Nanobody variants against a Desulfovibrionaceae response regulator receiver protein

The target is a response regulator receiver protein from Desulfovibrionaceae. The site is a largely helical surface with exposed aromatic side chains and charged residues nearby.

Target sequence: MRILVVEDSNTSRMYLQEILKDVTGKETHIGCAASGEEALEKFEERRLAGKGYNLIFMDIILPGIDGLQTLEKIRDIEQKNQTPEDLKSKAIITTALDDATKASRAFFQCEAISYITKPITVEKIQAELNKFGLI

Starting nanobody (VHH): QWQLVESGGGLVQAGGSLRLSCTASGFTSDLRPYGWYRQTAGNEREWVAFIIDADRIIYADSVKGRFTISRDNAKNTVYLQMNSLKPEDTAVYYCATRDLLSTGKISWGQGTPVTVSS

The predicted pose of the binder on its target:
Amino acid sequence: MRILVVEDSNTSRMYLQEILKDVTGKETHIGCAASGEEALEKFEERRLAGKGYNLIFMDIILPGIDGLQTLEKIRDIEQKNQTPEDLKSKAIITTALDDATKASRAFFQCEAISYITKPITVEKIQAELNKFGLI
Amino acid sequence: QWQLVESGGGLVQAGGSLRLSCTASGFTSDLRPYGWYRQTAGNEREWVAFIIDADRIIYADSVKGRFTISRDNAKNTVYLQMNSLKPEDTAVYYCATRDLLSTGKISWGQGTPVTVSS
């Protein structure tokens, strides 16, 4: 399993990374990005190496381009490269904010599979990953 | 391929209520988020409400406190209870869903018209 965590808060990013190591096991690769731009670079780098990310945790609020803009660009990369539907990265949005427009964009334009409100907890992550059969 | 059928639309006086139903042709679960949208002539579809699961329900500001979305997985049906209706709520109402684990394609219903008279 290969997971990309996109979160600008160092503390939040480290915490989510530790939760993911605990619940997904030792074979899991976890990449981290502090901005949308960094996430795109890492996504493309791993894709080109044939070791692309299967799962993305995307914070909506990021410096520069926001998390939904970032995920839209990731979907553009996948479409441009004709990524098979079953191999497209799964995306889980994390946020402190609820917004009607963002909910619509996340699910129907950005193809997110879930939307988790902060605070992030072991229980929320474990429940969500179990729900989608990822663990 | 999924089919969605909306029902429950009609003509109602301002201040009244309607309950819309959206019945899916296949098994529904917490792995299938549902949305209600509405559209007036000449405009894009406007998001109204989302249900991801029993704990994660989100409403547009224009309908908060008046509309309630719910789901009955045993009946493969999603509901939109619309209370305190206003003429501005007049639209064709659509439900939509995505299969989050298979095709990723959006499924739309045919729409059910709602008219709120003053």

All structures and binding changes here are computational predictions, not measurements. Numbering is sequential along each chain and follows no antibody scheme.

At the start, the nanobody gathers hydrophobic side chains around target Phe107, Phe108 and Phe132, while its Arg56 and Arg98 hydrogen-bond to the target backbone. Each variant is built on the current lead, initially this design.

1. F50W, S102D and G104N. Binder Phe50, in CDR2, rests against target Ala103, Ser104, Phe107 and Phe108, while Ser102 and Gly104 in CDR3 graze target Glu85. Computed binding goes down. No reliable pose emerges. Tryptophan may be too bulky at position 50, but its effect cannot be separated from the others.

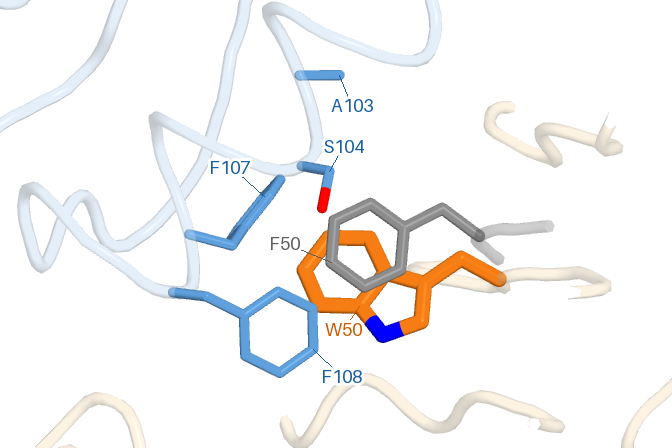
F50W, with the old side chain in gray, the new one in orange, and target Ala103, Ser104, Phe107 and Phe108 in blue. Dashes in these pictures mark polar contacts in a single prediction; only those that persist from model to model count as bonds in the text.

2. F50Q and I106Y. Binder Phe50 and Ile106 (CDR3) both contact target Phe108. Predicted binding is weaker. The nanobody's placement is uncertain, though making both side chains more polar plausibly spoils the hydrophobic cover over that ring.

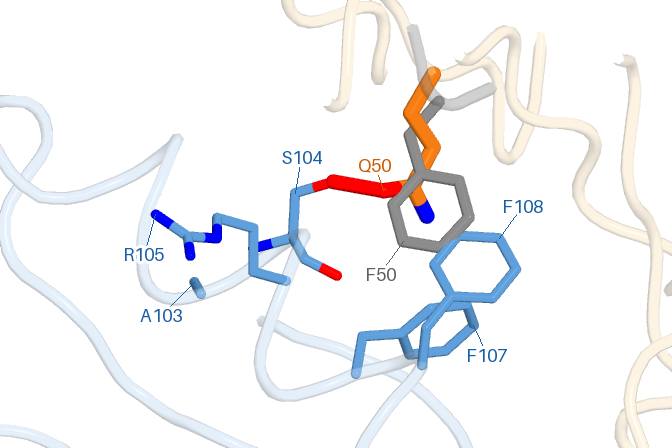
F50Q beside target Ala103, Ser104, Phe107 and Phe108.

3. F50L, R56L and T103R. Binder Phe50 sits on the aromatic patch, and Thr103 in CDR3 brushes target Glu85. Arg56 in CDR2 hydrogen-bonds to target Ser114 and the Tyr115 backbone and forms a salt bridge with Glu128. The variant is inferior by the score and has no dependable pose. Leucine cannot make arginine's polar bonds, which may account for part of the loss.

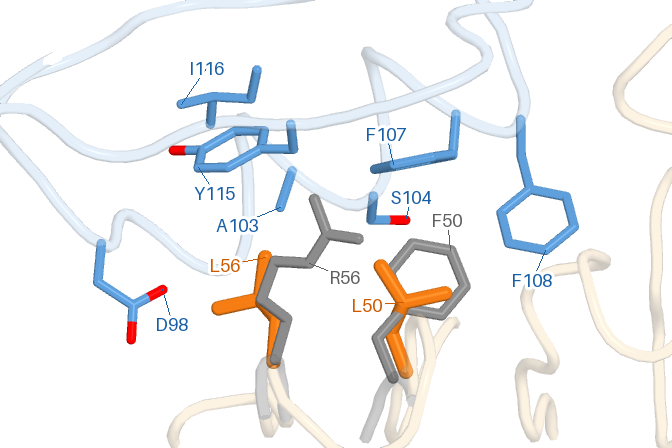
F50L and R56L among target Ala103, Phe107, Phe108 and Tyr115.

4. D30S and L100E. Binder Asp30, in CDR1, has a backbone hydrogen bond with target Lys131, and Leu100 in CDR3 lies against target Ile113 and Phe132. Computed binding drops, so the starting design remains the current lead. The new contacts are uncertain, but a carboxylate probably suits that nonpolar surface poorly.

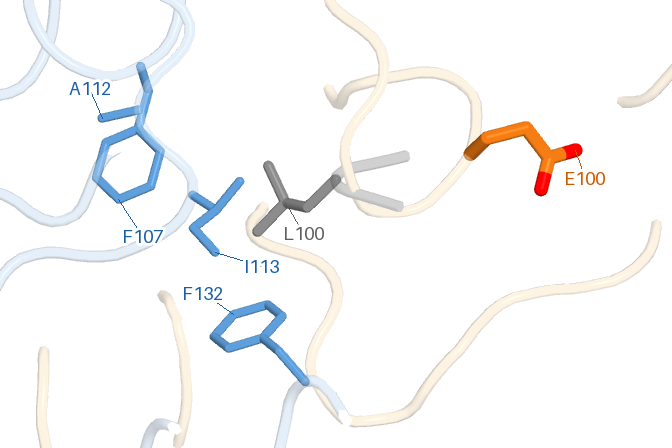
L100E, laid onto the earlier design's pose, near target Phe107, Ile113 and Phe132.

5. K105P. Binder Lys105, in CDR3, has no lasting contact with the target. Predicted binding is stronger, and this becomes the current lead. Proline makes no steady contact either, so contacts do not explain the gain. Its ring may restrain the loop in a useful shape.

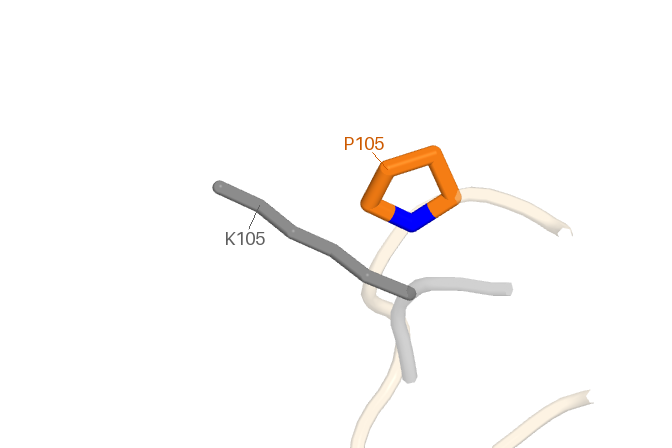
K105P, with no target residue close enough to draw.

6. R56Y. Binder Arg56 bonds with target Ser114, Tyr115 and Glu128, although it sits near the like charge of Lys131. Computed binding goes down sharply, and the complex cannot be modelled with confidence. This isolated mutation suggests that arginine's polar bonds far outweigh any repulsion.

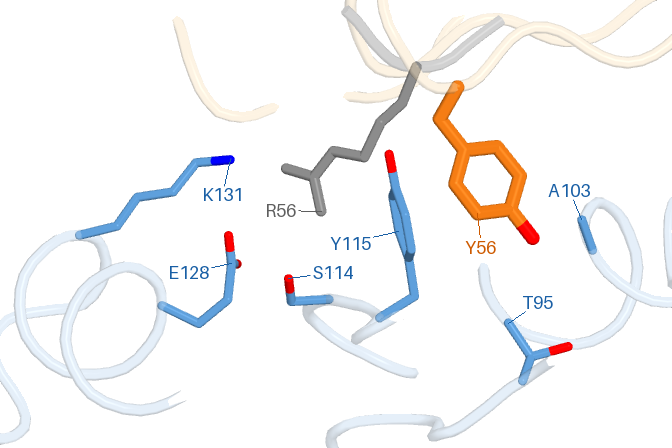
R56Y near target Ser114, Tyr115, Glu128 and Lys131.

7. I58F and G104R. Binder Ile58, in CDR2, touches target Ala100 and Tyr115, while Gly104 has no stable partner. The variant is superior by the score, and both mutations carry forward. Phe58 additionally reaches target Ala103, Arg104 finds no steady contact, and binder Tyr37 replaces Trp47 against target Phe108. The broader ring may improve packing, but neither mutation is tested alone.

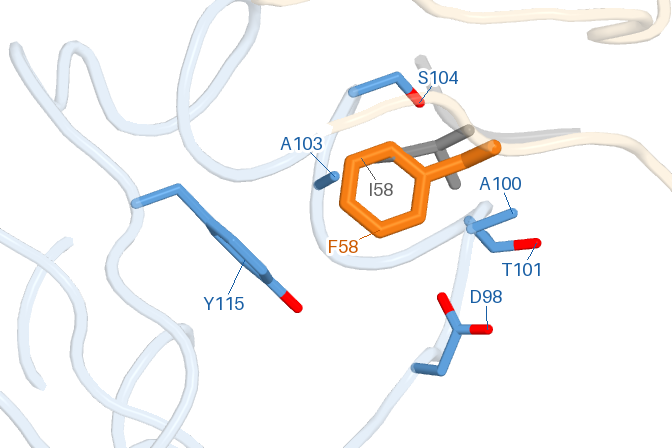
I58F beside target Ala100, Ala103 and Tyr115.

8. T103V. In the current lead, binder Thr103 leans on target Glu85. Predicted binding weakens. Val103 contacts target Lys88 and makes a backbone hydrogen bond with it, and binder Arg104 gains a salt bridge to Glu85. However, binder Pro33 in CDR1 leaves target Phe107, so the peripheral gains may come at the expense of central packing.

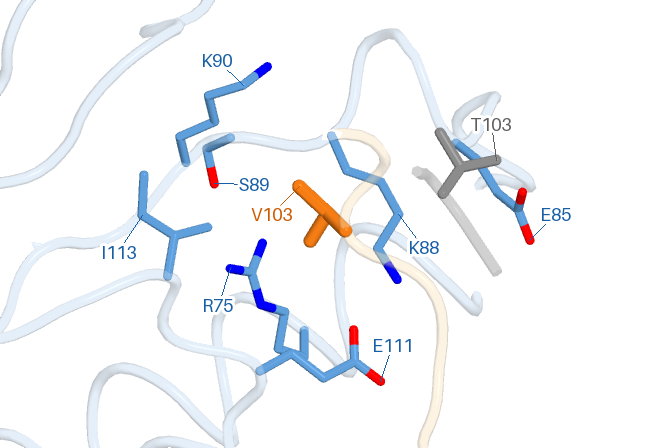
T103V, with the old binder laid onto the new pose, near target Glu85, Lys88 and Lys90.

9. I106A. Binder Ile106 lies against target Phe108. Computed binding goes up, and the mutation is kept. Alanine still touches Phe108, while framework Trp47 shifts from target Ala100 to that ring, replacing binder Tyr37. Binder Phe58 also reaches target Thr117. A smaller side chain may let its neighbours settle more favorably.

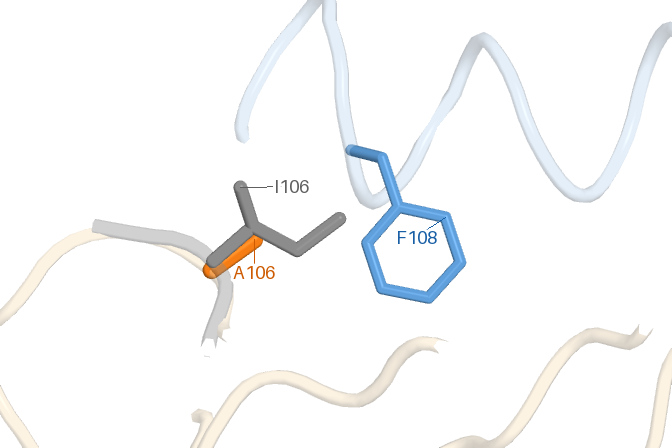
I106A next to target Phe108.

10. A54D and S102R. Neither binder Ala54 (CDR2) nor Ser102 holds a steady target contact. By the score, the pair is inferior to the current lead. Asp54 stays unengaged, and Arg102 only skims target Glu85. Binder Tyr37 gains a hydrogen bond to target Ser104 and nearby packing shifts, but Arg56 loses its bonds to target Ser114 and Glu128. The new aspartate might be drawing that arginine away.

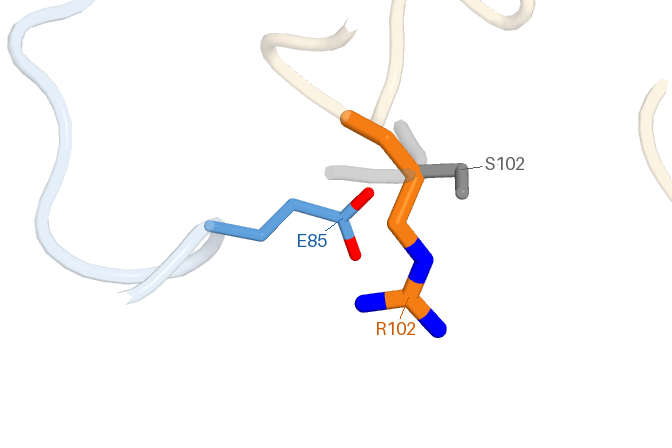
S102R, with the old binder laid onto the new pose, near target Glu85.

11. I57H and R98S. Binder Ile57, in CDR2, has marginal contact with target Asp98. Arg98, in CDR3, hydrogen-bonds to the backbone of target Phe107 and Ala112 and lies along Phe108 and Glu111. Predicted binding is far weaker, with no trustworthy pose. Serine is probably too short to replace those interactions, though I57H may contribute.

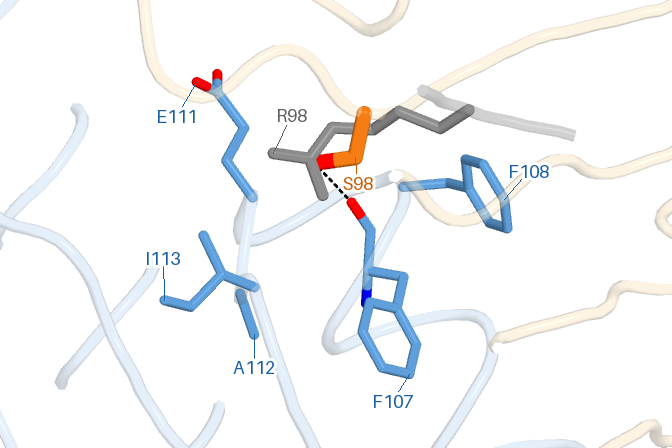
R98S among target Phe107, Phe108, Glu111 and Ala112.

12. P33V, S102R and T103V. Binder Pro33 touches target Phe107, Ser102 is unengaged, and Thr103 meets target Glu85. Computed binding rises, and all three join the current lead. Val33 spans target Phe107 and Phe108, Arg102 forms a salt bridge with Glu85, and Val103 rests on Lys88 and Lys90. Binder Tyr37 gains target Ser104 and Phe108, while Arg56 loses Ser114. T103V lowered computed binding alone, as did S102R with A54D, so context appears to matter. Val33 may preserve the central packing lost in variant 8.

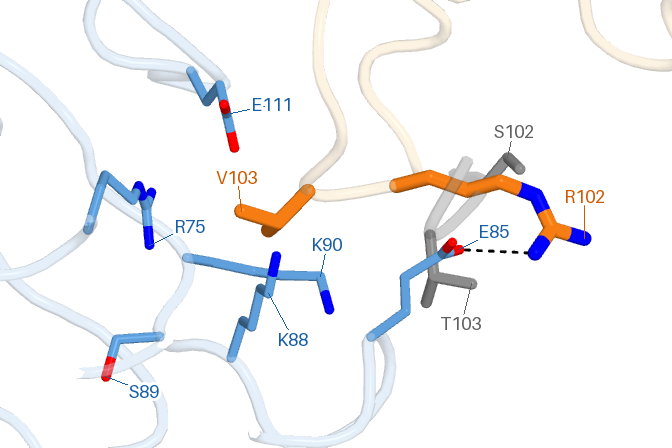
T103V and S102R, with the old binder laid onto the new pose, near target Glu85, Lys88 and Lys90.

13. D55G and T97F. Binder Asp55 (CDR2) has no persistent contact, and Thr97 (CDR3) just reaches target Phe108. Predicted binding strengthens, and both are retained. Contacts at these positions are unchanged and offer no explanation. Elsewhere, binder Arg104 gains a backbone hydrogen bond with target Glu111 and Leu101 leaves target Phe132, suggesting that CDR3 shifts.

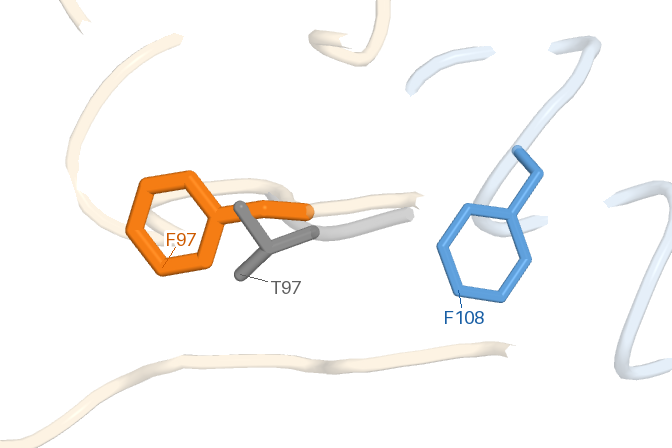
T97F near target Phe108.

14. F58T, L100I and V103I. Binder Phe58 contacts target Ala100, Leu100 covers Phe107, Ile113 and Phe132, and Val103 meets Lys88 and Lys90. This variant is inferior by the score. Thr58 keeps Ala100, but Ile100 loses Phe107, and Ile103 trades Lys90 and a backbone hydrogen bond with Lys88 for contact with target Arg75. Hydrogen bonds to target Thr101 and Glu111 also disappear, so several small losses may add up.

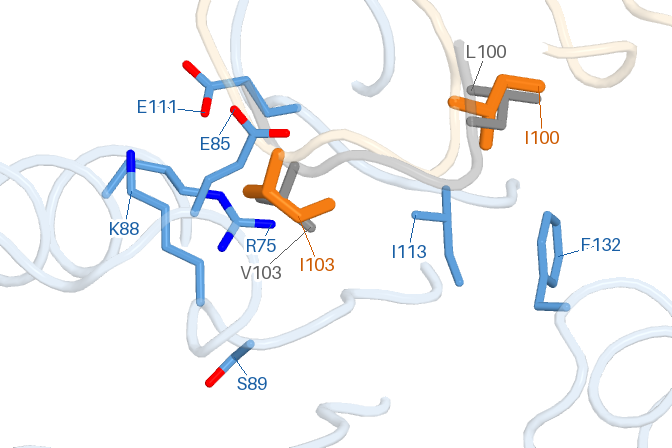
V103I and L100I near target Arg75, Lys88, Ile113 and Phe132.

15. V103W. Binder Val103 sits against target Lys88 and Lys90, with a backbone hydrogen bond to the former. Computed binding falls steeply. Tryptophan additionally touches target Glu85 and Ile113 but loses that hydrogen bond. Binder Arg102 loses its salt bridge to Glu85 and Arg104 its bond to Glu111. The large ring probably crowds out these interactions, and regained contacts with target Lys131 and Phe132 do not compensate.

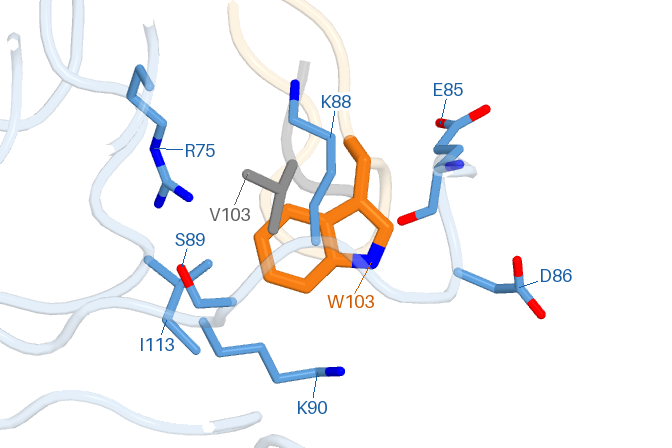
V103W among target Glu85, Lys88, Lys90 and Ile113.

The best design is variant 13, carrying P33V, D55G, I58F, T97F, S102R, T103V, G104R, K105P and I106A. Its predicted binding is far stronger than the starting design's, and its interface is modelled with confidence.

Final sequence: QWQLVESGGGLVQAGGSLRLSCTASGFTSDLRVYGWYRQTAGNEREWVAFIIDAGRIFYADSVKGRFTISRDNAKNTVYLQMNSLKPEDTAVYYCAFRDLLRVRPASWGQGTPVTVSS

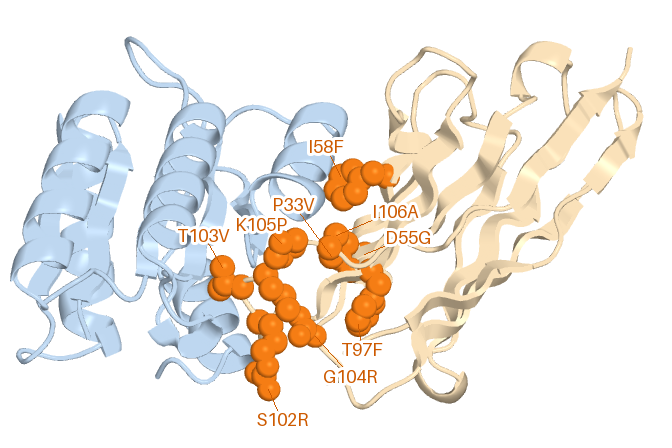
The final complex, with the target in pale blue, the binder in pale orange, and side chains that differ from the start as orange spheres.

The predictions favor a close-fitting hydrophobic surface around target Phe107, Phe108 and Phe132, supplied by binder Leu31, Val33, Tyr37, Phe50, Ile52, Ala96 and Leu100, with Trp47 and Phe58 covering target Ala100. They also favor arginine at binder positions 56 and 98 to reach the target backbone, and at 102 and 104, in the final combination, to pair with target Glu85. Pro105 and a small residue at 106 each help in isolation, while valine at 103 is favored only alongside other changes.

The predictions argue most clearly against replacing binder Arg56 or putting a bulky ring at 103. Replacing Phe50, Arg98 or Leu100 also looks unfavorable, although that evidence comes from combined mutations. Extra contacts at the edge appear not to pay when they disturb the central packing or established polar bonds.